# Side-chain swaps in a minibinder against a Flavobacterium glycosyltransferase

A phenylalanine on a helix, flanked by acidic residues, marks this site on a Flavobacterium glycosyltransferase. Nearby, a strand and a loop offer more aromatic side chains. All structures and outcomes here are model predictions, and experiments might show something different.

Target sequence: MVNFFAGIPFSTEDIEGISKLSFARIATVNNEYIFNYHTDINFRDTLKDAVFVCDGRIPFLFSKNVLKKYVVNITGIDLIKFVYGSGQFKSVLFIGDTDEANFEIVDYFNKAGFRASGWNPFIGDLGALKLNDDFFKYDAVFVALGCKKQEKFIDYFKNDMQKNGVQLVAGIGGAYSIFLNKKTLPSFVYNAGLGSIWRLFQEFKLFRIIRLFDSLKAFRYYFK

Starting binder, 63 residues in three helices: MTPEQQEAFRRMLRRKKRREGRTAEGAARFRAALRRQIAQMESPDSPVVFNPDRVAVLREVLA

The predicted pose of the binder on its target:
Amino acid sequence: MVNFFAGIPFSTEDIEGISKLSFARIATVNNEYIFNYHTDINFRDTLKDAVFVCDGRIPFLFSKNVLKKYVVNITGIDLIKFVYGSGQFKSVLFIGDTDEANFEIVDYFNKAGFRASGWNPFIGDLGALKLNDDFFKYDAVFVALGCKKQEKFIDYFKNDMQKNGVQLVAGIGGAYSIFLNKKTLPSFVYNAGLGSIWRLFQEFKLFRIIRLFDSLKAFRYYFK
Amino acid sequence: MTPEQQEAFRRMLRRKKRREGRTAEGAARFRAALRRQIAQMESPDSPVVFNPDRVAVLREVLA
Repeated sequence: MVNFFAGIPFSTEDIEGISKLSFARIATVNNEYIFNYHTDINFRDTLKDAVFVCDGRIPFLFSKNVLKKYVVNITGIDLIKFVYGSGQFKSVLFIGDTDEANFEIVDYFNKAGFRASGWNPFIGDLGALKLNDDFFKYDAVFVALGCKKQEKFIDYFKNDMQKNGVQLVAGIGGAYSIFLNKKTLPSFVYNAGLGSIWRLFQEFKLFRIIRLFDSLKAFRYYFK
Repeated sequence: MTPEQQEAFRRMLRRKKRREGRTAEGAARFRAALRRQIAQMESPDSPVVFNPDRVAVLREVLA
């Protein structure tokens, strides 16, 4: 069941409903995705089989409250939490993010009894990667390579993933660091109680500026 | 893994070893994390080709 928002067929089913598919390719759509979906035919063509979920408070609230179109709101963190806590998954492959975030999330899952592995490929020619037939033998795969790159990766390998029994695959950007609550303050700032000021500087940094521009670029497409 | 990827991963792990090793408890937790990842990658359920270069770096840092 879908509702169209921004010209995209968003799921209205919750994460439990989506996870009933034998192979759930989930696209977590934020404003950058909406912009790219409408402006880049090659990006859009990689998403033909994806289940779209809304990953962003502004587009979700706009669709629900202004356009009166309910779409499911599921973030990359929600997907990681679901895989960790649902009992449906016993093995997970974590691709991308920083080497440290990747190492840490793999350890976090392994401590809980998962068979968890990490891999951080160089961005390059996907056809040059010579992977074993059973390389993707995991119940879930997360891909944190950034918008477009992660979708291209998933599209290229989706048949191998499905053949190997992957039940859920999602491109989630840099969600491992956020899930791990990696916003560790410098020791001085934390000990002095300046954590609020430190978070304010982080919010002003690149990600906040990028989100503002992405929102402005994507807003025109909300009405499609 | 390419040699560049191995070197980046090694550098990250050595930096983490120094940070965690400032206390005996941190050093123990870091060593345990390395051992857990090696054990998972060497298990019969893991693809051997995927893991050998990464395991070699983990063992190097553990030593």

At the start, binder F9, M12, L13 and K16 from helix 1 and F30, A33, L34 and Q37 from helix 2 surround that phenylalanine, target F103. Every swap is in the binder, and each mutant is built from and compared with the template, the best design so far.

## F to L at position 30, L to W at position 58

With these swaps in helices 2 and 3, the mutant is far less likely to bind, by the model, and is not adopted. Binder F30 rests against target F103 in the template, while L58 only grazes it. The mutant cannot be placed reliably. Losing a ring, adding bulk, or both may spoil the fit.

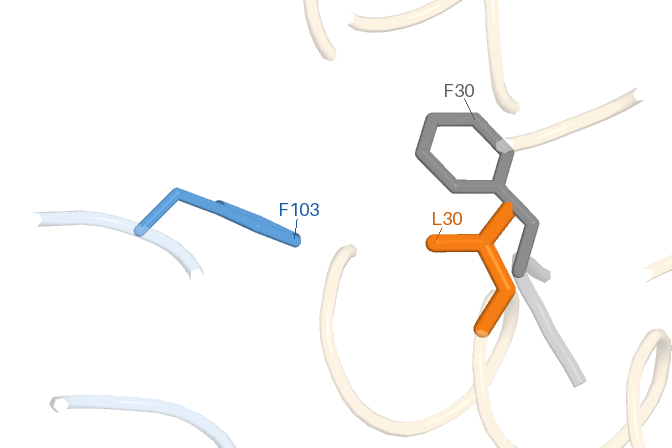
F to L at position 30 beside target F103, with the old side chain gray, the new one orange and target residues blue. Here and below, any dashes link polar atoms that lie close in one sampled model; a bond that most other predictions lack is treated as absent in the text.

## A to K at position 8, M to Y at position 12

This pair of helix 1 swaps scores below the template, which stays. Binder M12 lies across target D99, E100 and F103, but in the mutant's shifted pose Y12 meets target F122 and G124. K8 finds no lasting partner where alanine brushed target D99, and binder K16 loses its salt bridge to target E100. Either swap could drive the shift.

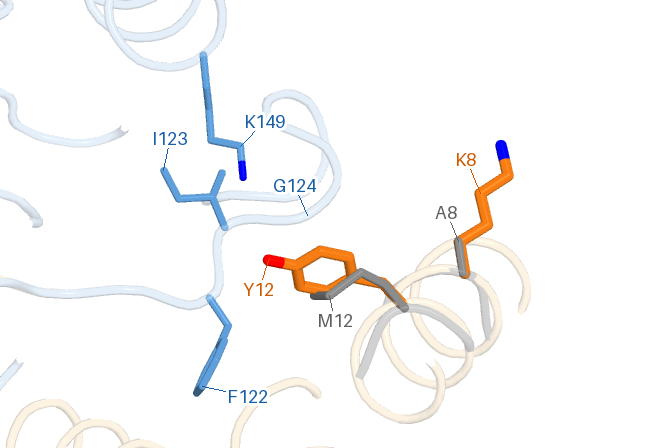
M to Y at position 12 and A to K at position 8 near target F122, I123, G124 and K149, with the old binder laid onto the new pose.

## V to I at position 48, V to P at position 49

Predicted binding is greatly improved by these loop swaps, and the mutant becomes the template. The two valines hardly engage the target. Now binder I48 reaches target S117 and F135, while P49 sits against target W119 and F135. Isoleucine's extra reach and proline's rigid ring plausibly suit this aromatic patch. The pose also shifts: binder Q5 leaves target N120 and F122, and binder F9 gains target E100 and F103.

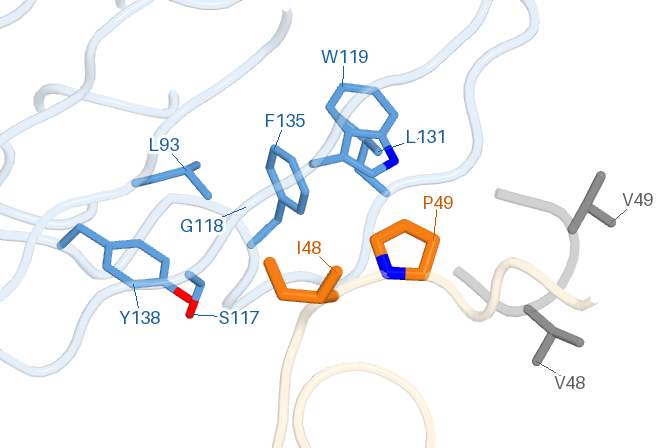
V to I at position 48 and V to P at position 49 near target S117, W119 and F135, with the old binder laid onto the new pose.

## F to L at position 9, F to W at position 30

When both phenylalanines are replaced, the modelled interface deteriorates sharply, so the template stands. Binder F9 spans target D99, E100 and F103, and F30 also touches F103. With one shrunk and the other enlarged, no dependable pose emerges, and this mutant cannot separate their effects.

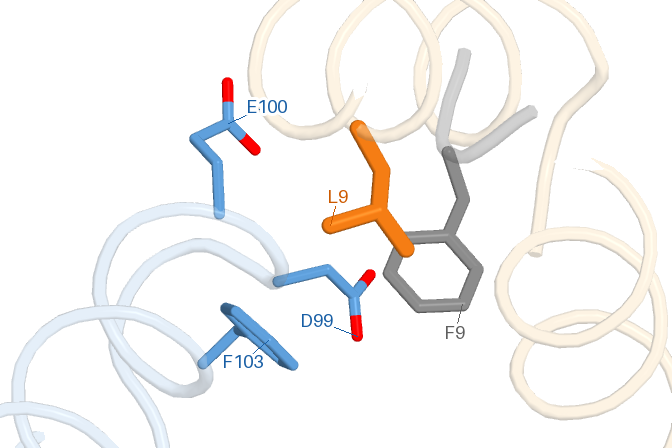
F to L at position 9 beside target D99, E100 and F103.

## Q to L at position 37

This single swap in helix 2 is computed to be strongly unfavorable and is dropped. Binder Q37 lies against target F103 and V106 and hydrogen-bonds to the F103 backbone. Leucine has no amide to make that bond, which may explain why the model cannot settle on a pose.

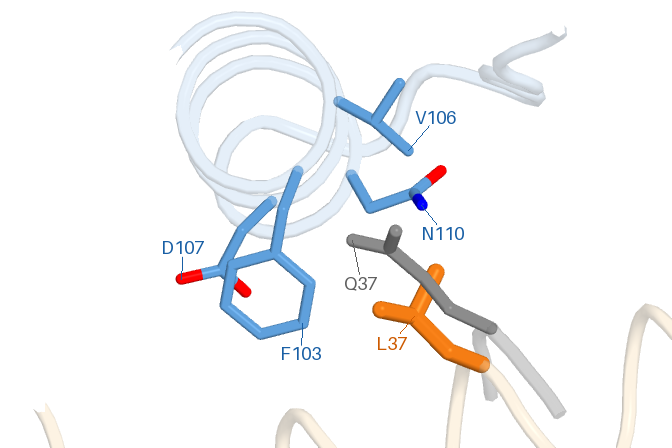
Q to L at position 37 near target F103, V106, D107 and N110.

## I to A at position 48, P to V at position 49

Swapping these loop residues reduces predicted binding, and the template is kept. Binder A48 loses target S117 and F135, while V49 gives up target W119 and F135 for a faint touch on N132. The pose shifts, and binder K16 and R19 form salt bridges to target E100, apparently too little to repay the lost aromatic contacts.

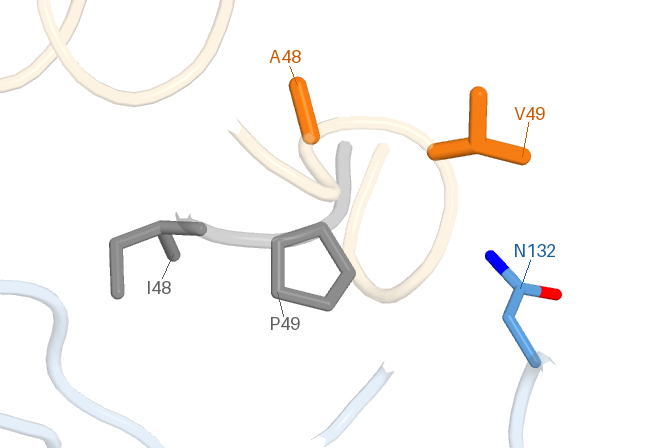
I to A at position 48 and P to V at position 49 near target N132, with the old binder laid onto the new pose.

## D to N at position 45, P to V at position 49

This loop mutant scores far below the template and is set aside. Position 45 has no persistent target contact with either side chain. The binder adopts a different pose, where V49 leaves target W119 and F135 and meets target K130, forming a backbone-to-backbone hydrogen bond. Losing proline is a plausible cause, though N45 could affect the loop too.

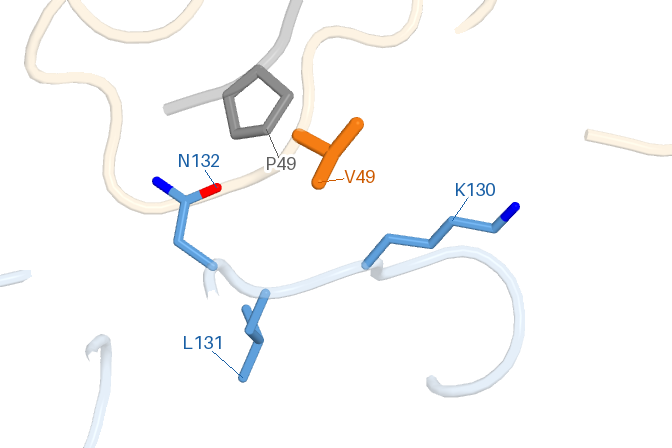
P to V at position 49 near target K130, L131 and N132, with the old binder laid onto the new pose.

## L to Y at position 13, P to L at position 47

These swaps in helix 1 and the loop leave the binder much less likely to bind, by the model, and neither is kept. Binder L13 touches target F103, and P47 nestles against target N132, D134 and F135. The mutant's placement is uncertain. Tyrosine might crowd F103, or leucine might loosen the loop.

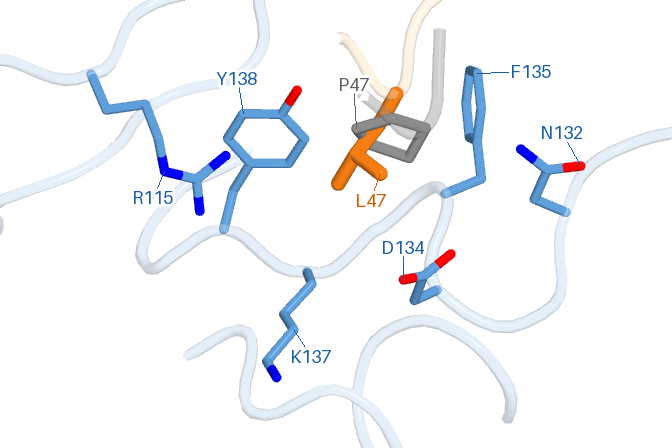
P to L at position 47 near target N132, D134, F135 and Y138.

## F to L at position 9

Alone, this swap is computed to be unfavorable, so F9 stays. Binder L9 keeps target D99 and E100 but loses F103, suggesting that the larger ring is needed to reach it. A new hydrogen bond from binder R54 to the target D99 backbone does not compensate. The penalty is milder than with W30 present, so that tryptophan probably did harm of its own.

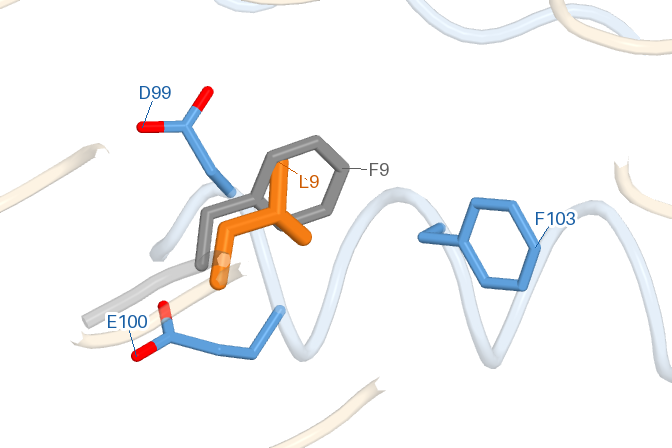
F to L at position 9 beside target D99, E100 and F103.

## M to Y at position 12, I to Y at position 48

With two new tyrosines, predicted binding is greatly reduced, and the template holds. Binder M12 touches target E100, F103 and E104, whereas Y12 touches E100 and hydrogen-bonds to E104. Y48 loses isoleucine's contacts with target S117 and F135. As the pose shifts, binder P47 loses target N132 and P49 loses target F135, which points toward the loop as the trouble.

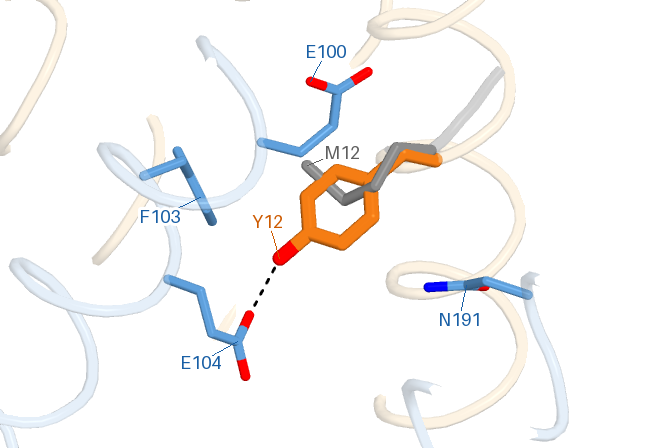
M to Y at position 12 near target E100, F103, E104 and N191.

## K to N at position 16, P to H at position 47

The modelled interface deteriorates markedly with this pair, and both swaps are discarded. Binder N16 trades lysine's contact with target F103, and its closeness to the like-charged target K111, for a hydrogen bond to target E104. H47 keeps target N132 and F135, loses D134 and hydrogen-bonds to Y138. These contacts do not readily explain so large a drop.

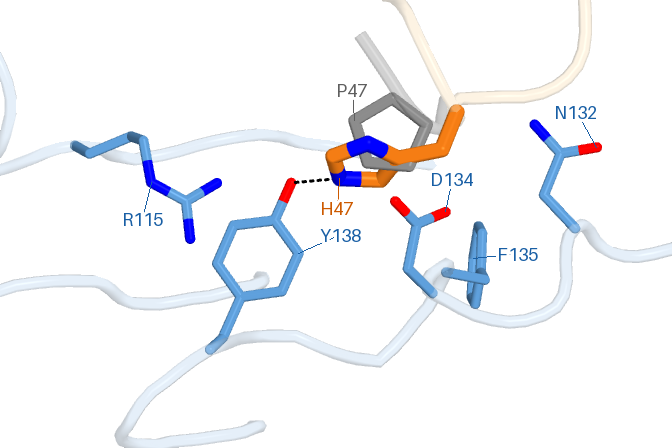
P to H at position 47 near target N132, D134, F135 and Y138.

## A to F at position 8

This helix 1 mutant scores far below the template and goes no further. Binder A8 just brushes target E100, and with phenylalanine there the model finds no trustworthy pose. A large nonpolar ring may fit poorly beside that acidic side chain.

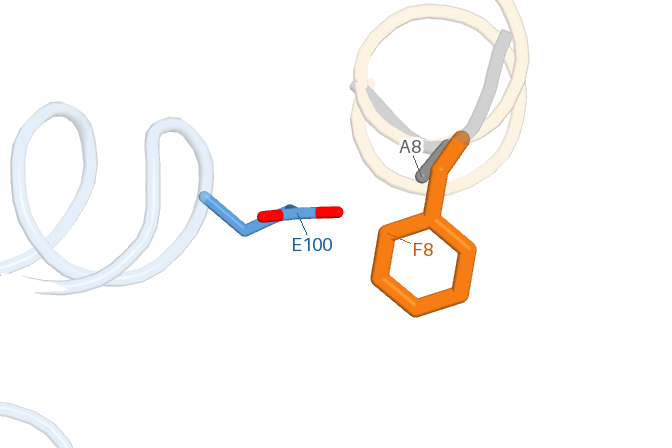
A to F at position 8 beside target E100, with the mutant laid onto the template's pose.

## P to L at position 49

By the model, this single swap makes the binder far less likely to bind, so proline stays. Binder L49 loses target W119 and F135 and only skims N132. The pose shifts, taking binder F9 off target E100 and F103. Since valine also misses the aromatic patch, proline's shape and backbone restraint seem to matter more than hydrophobicity alone.

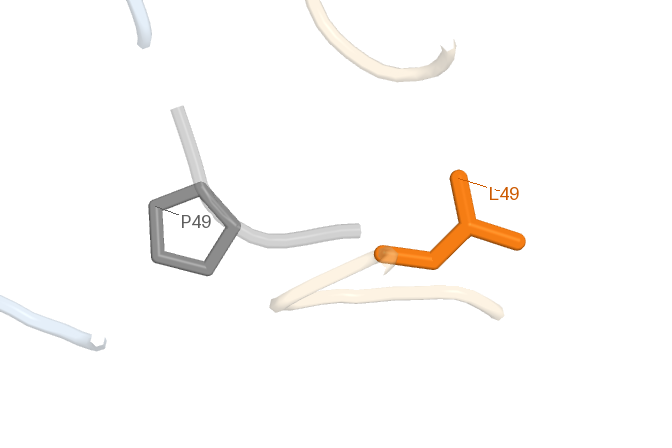
P to L at position 49, with the old binder laid onto the new pose and no target residue near enough to draw.

## R to A at position 36, I to E at position 48

These swaps in helix 2 and the loop are computed to be highly unfavorable and are not retained. Binder A36 loses arginine's contact with target N110, and E48 loses target S117 and F135. In the shifted pose, binder P47 also leaves target N132 and D134, and P49 leaves target W119. A charge probably suits the aromatic patch poorly, though the missing arginine may contribute.

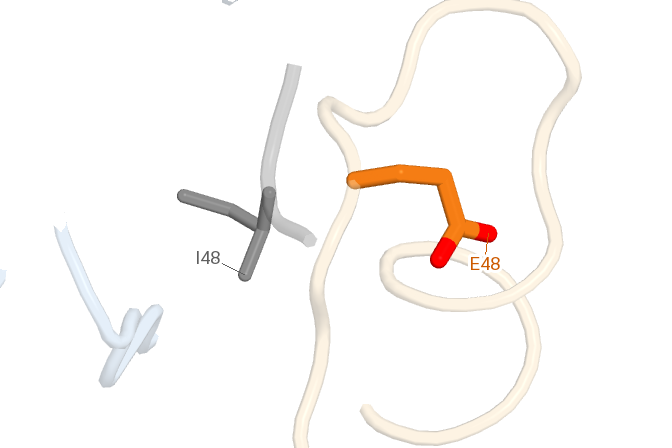
I to E at position 48, with the old binder laid onto the new pose and no target residue near enough to draw.

## M to Y at position 12

Made alone, this swap improves predicted binding and gives a new template. Binder Y12 keeps methionine's contact with target E100 and adds a hydrogen bond to target E104, a likely source of the gain. The result implicates Y48 in the double-tyrosine mutant's decline. The earlier pairing of Y12 with K8 scored below its template, but had a different loop and pose.

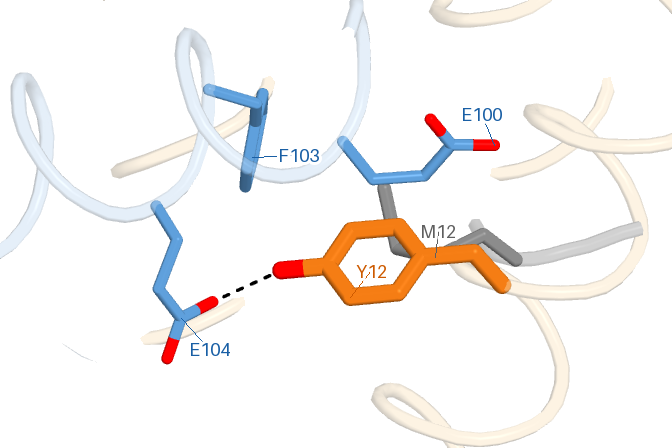
M to Y at position 12 beside target E100, F103 and E104.

## R to Y at position 36, Q to M at position 37

Predicted binding is sharply reduced by these adjacent swaps, leaving the template in place. Binder R36 touches target N110, and Q37 bonds to the target F103 backbone. The mutant has no reliable pose. Like leucine, methionine cannot supply glutamine's hydrogen bond, although Y36 may share the blame.

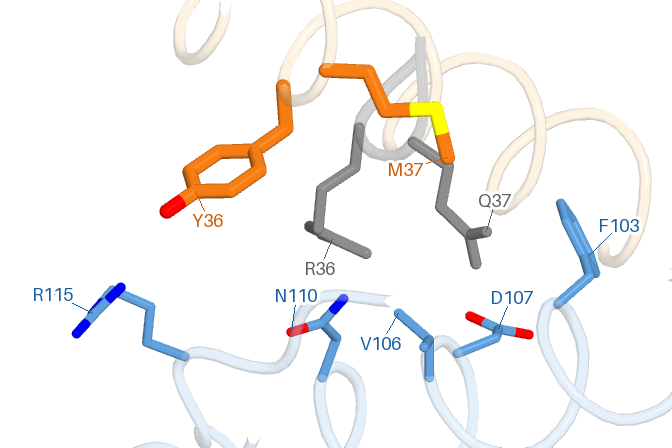
Q to M at position 37 and R to Y at position 36 near target F103, V106, D107, N110 and R115, with the mutant laid onto the template's pose.

## A to E at position 32, M to Q at position 41

With these polar swaps in helix 2, the modelled interface improves, and both are carried forward. Neither alanine nor glutamate at binder position 32 holds a target contact. Q41 lightly touches target G118, where methionine had no stable partner. So little contact does not explain the gain, and neither swap can be credited alone.

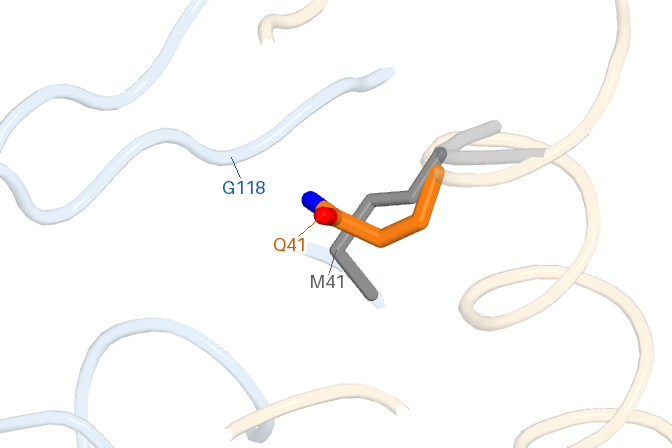
M to Q at position 41 near target G118.

## What the predictions favor

The best design overall carries Y12, E32, Q41, I48 and P49. Its interface is confidently predicted, and it scores far above the starting binder.

Final sequence: MTPEQQEAFRRYLRRKKRREGRTAEGAARFREALRRQIAQQESPDSPIPFNPDRVAVLREVLA

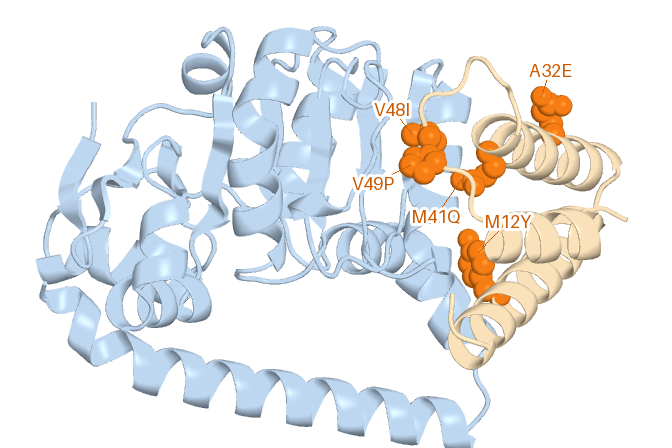
The whole final complex, with the target pale blue, the binder pale orange and side chains that differ from the start as orange spheres.

The predictions favor a binder that covers two patches. Around target F103, they favor a close nonpolar fit from binder F9, L13, F30, L34 and L58, with direct evidence for the ring at position 9. Polar groups complete this patch: binder Q37 hydrogen-bonds to the target F103 backbone, and binder Y12 to target E104. Binder K16 and R54 form salt bridges with target E104 and D99, respectively.

At target W119 and F135, the predictions favor a compact, nonpolar binder loop of P47, I48 and P49. Proline at 49 and isoleucine over tyrosine at 48 have the clearest support.

The swaps to avoid, by the model, are a bulky ring at binder position 8, leucine at 9, a nonpolar side chain at 37, tyrosine at 48 and loss of proline at 49. Replacing binder L13, K16, F30, R36, P47 or L58, or putting alanine or glutamate at 48, also looks risky, though those swaps are tested only in pairs.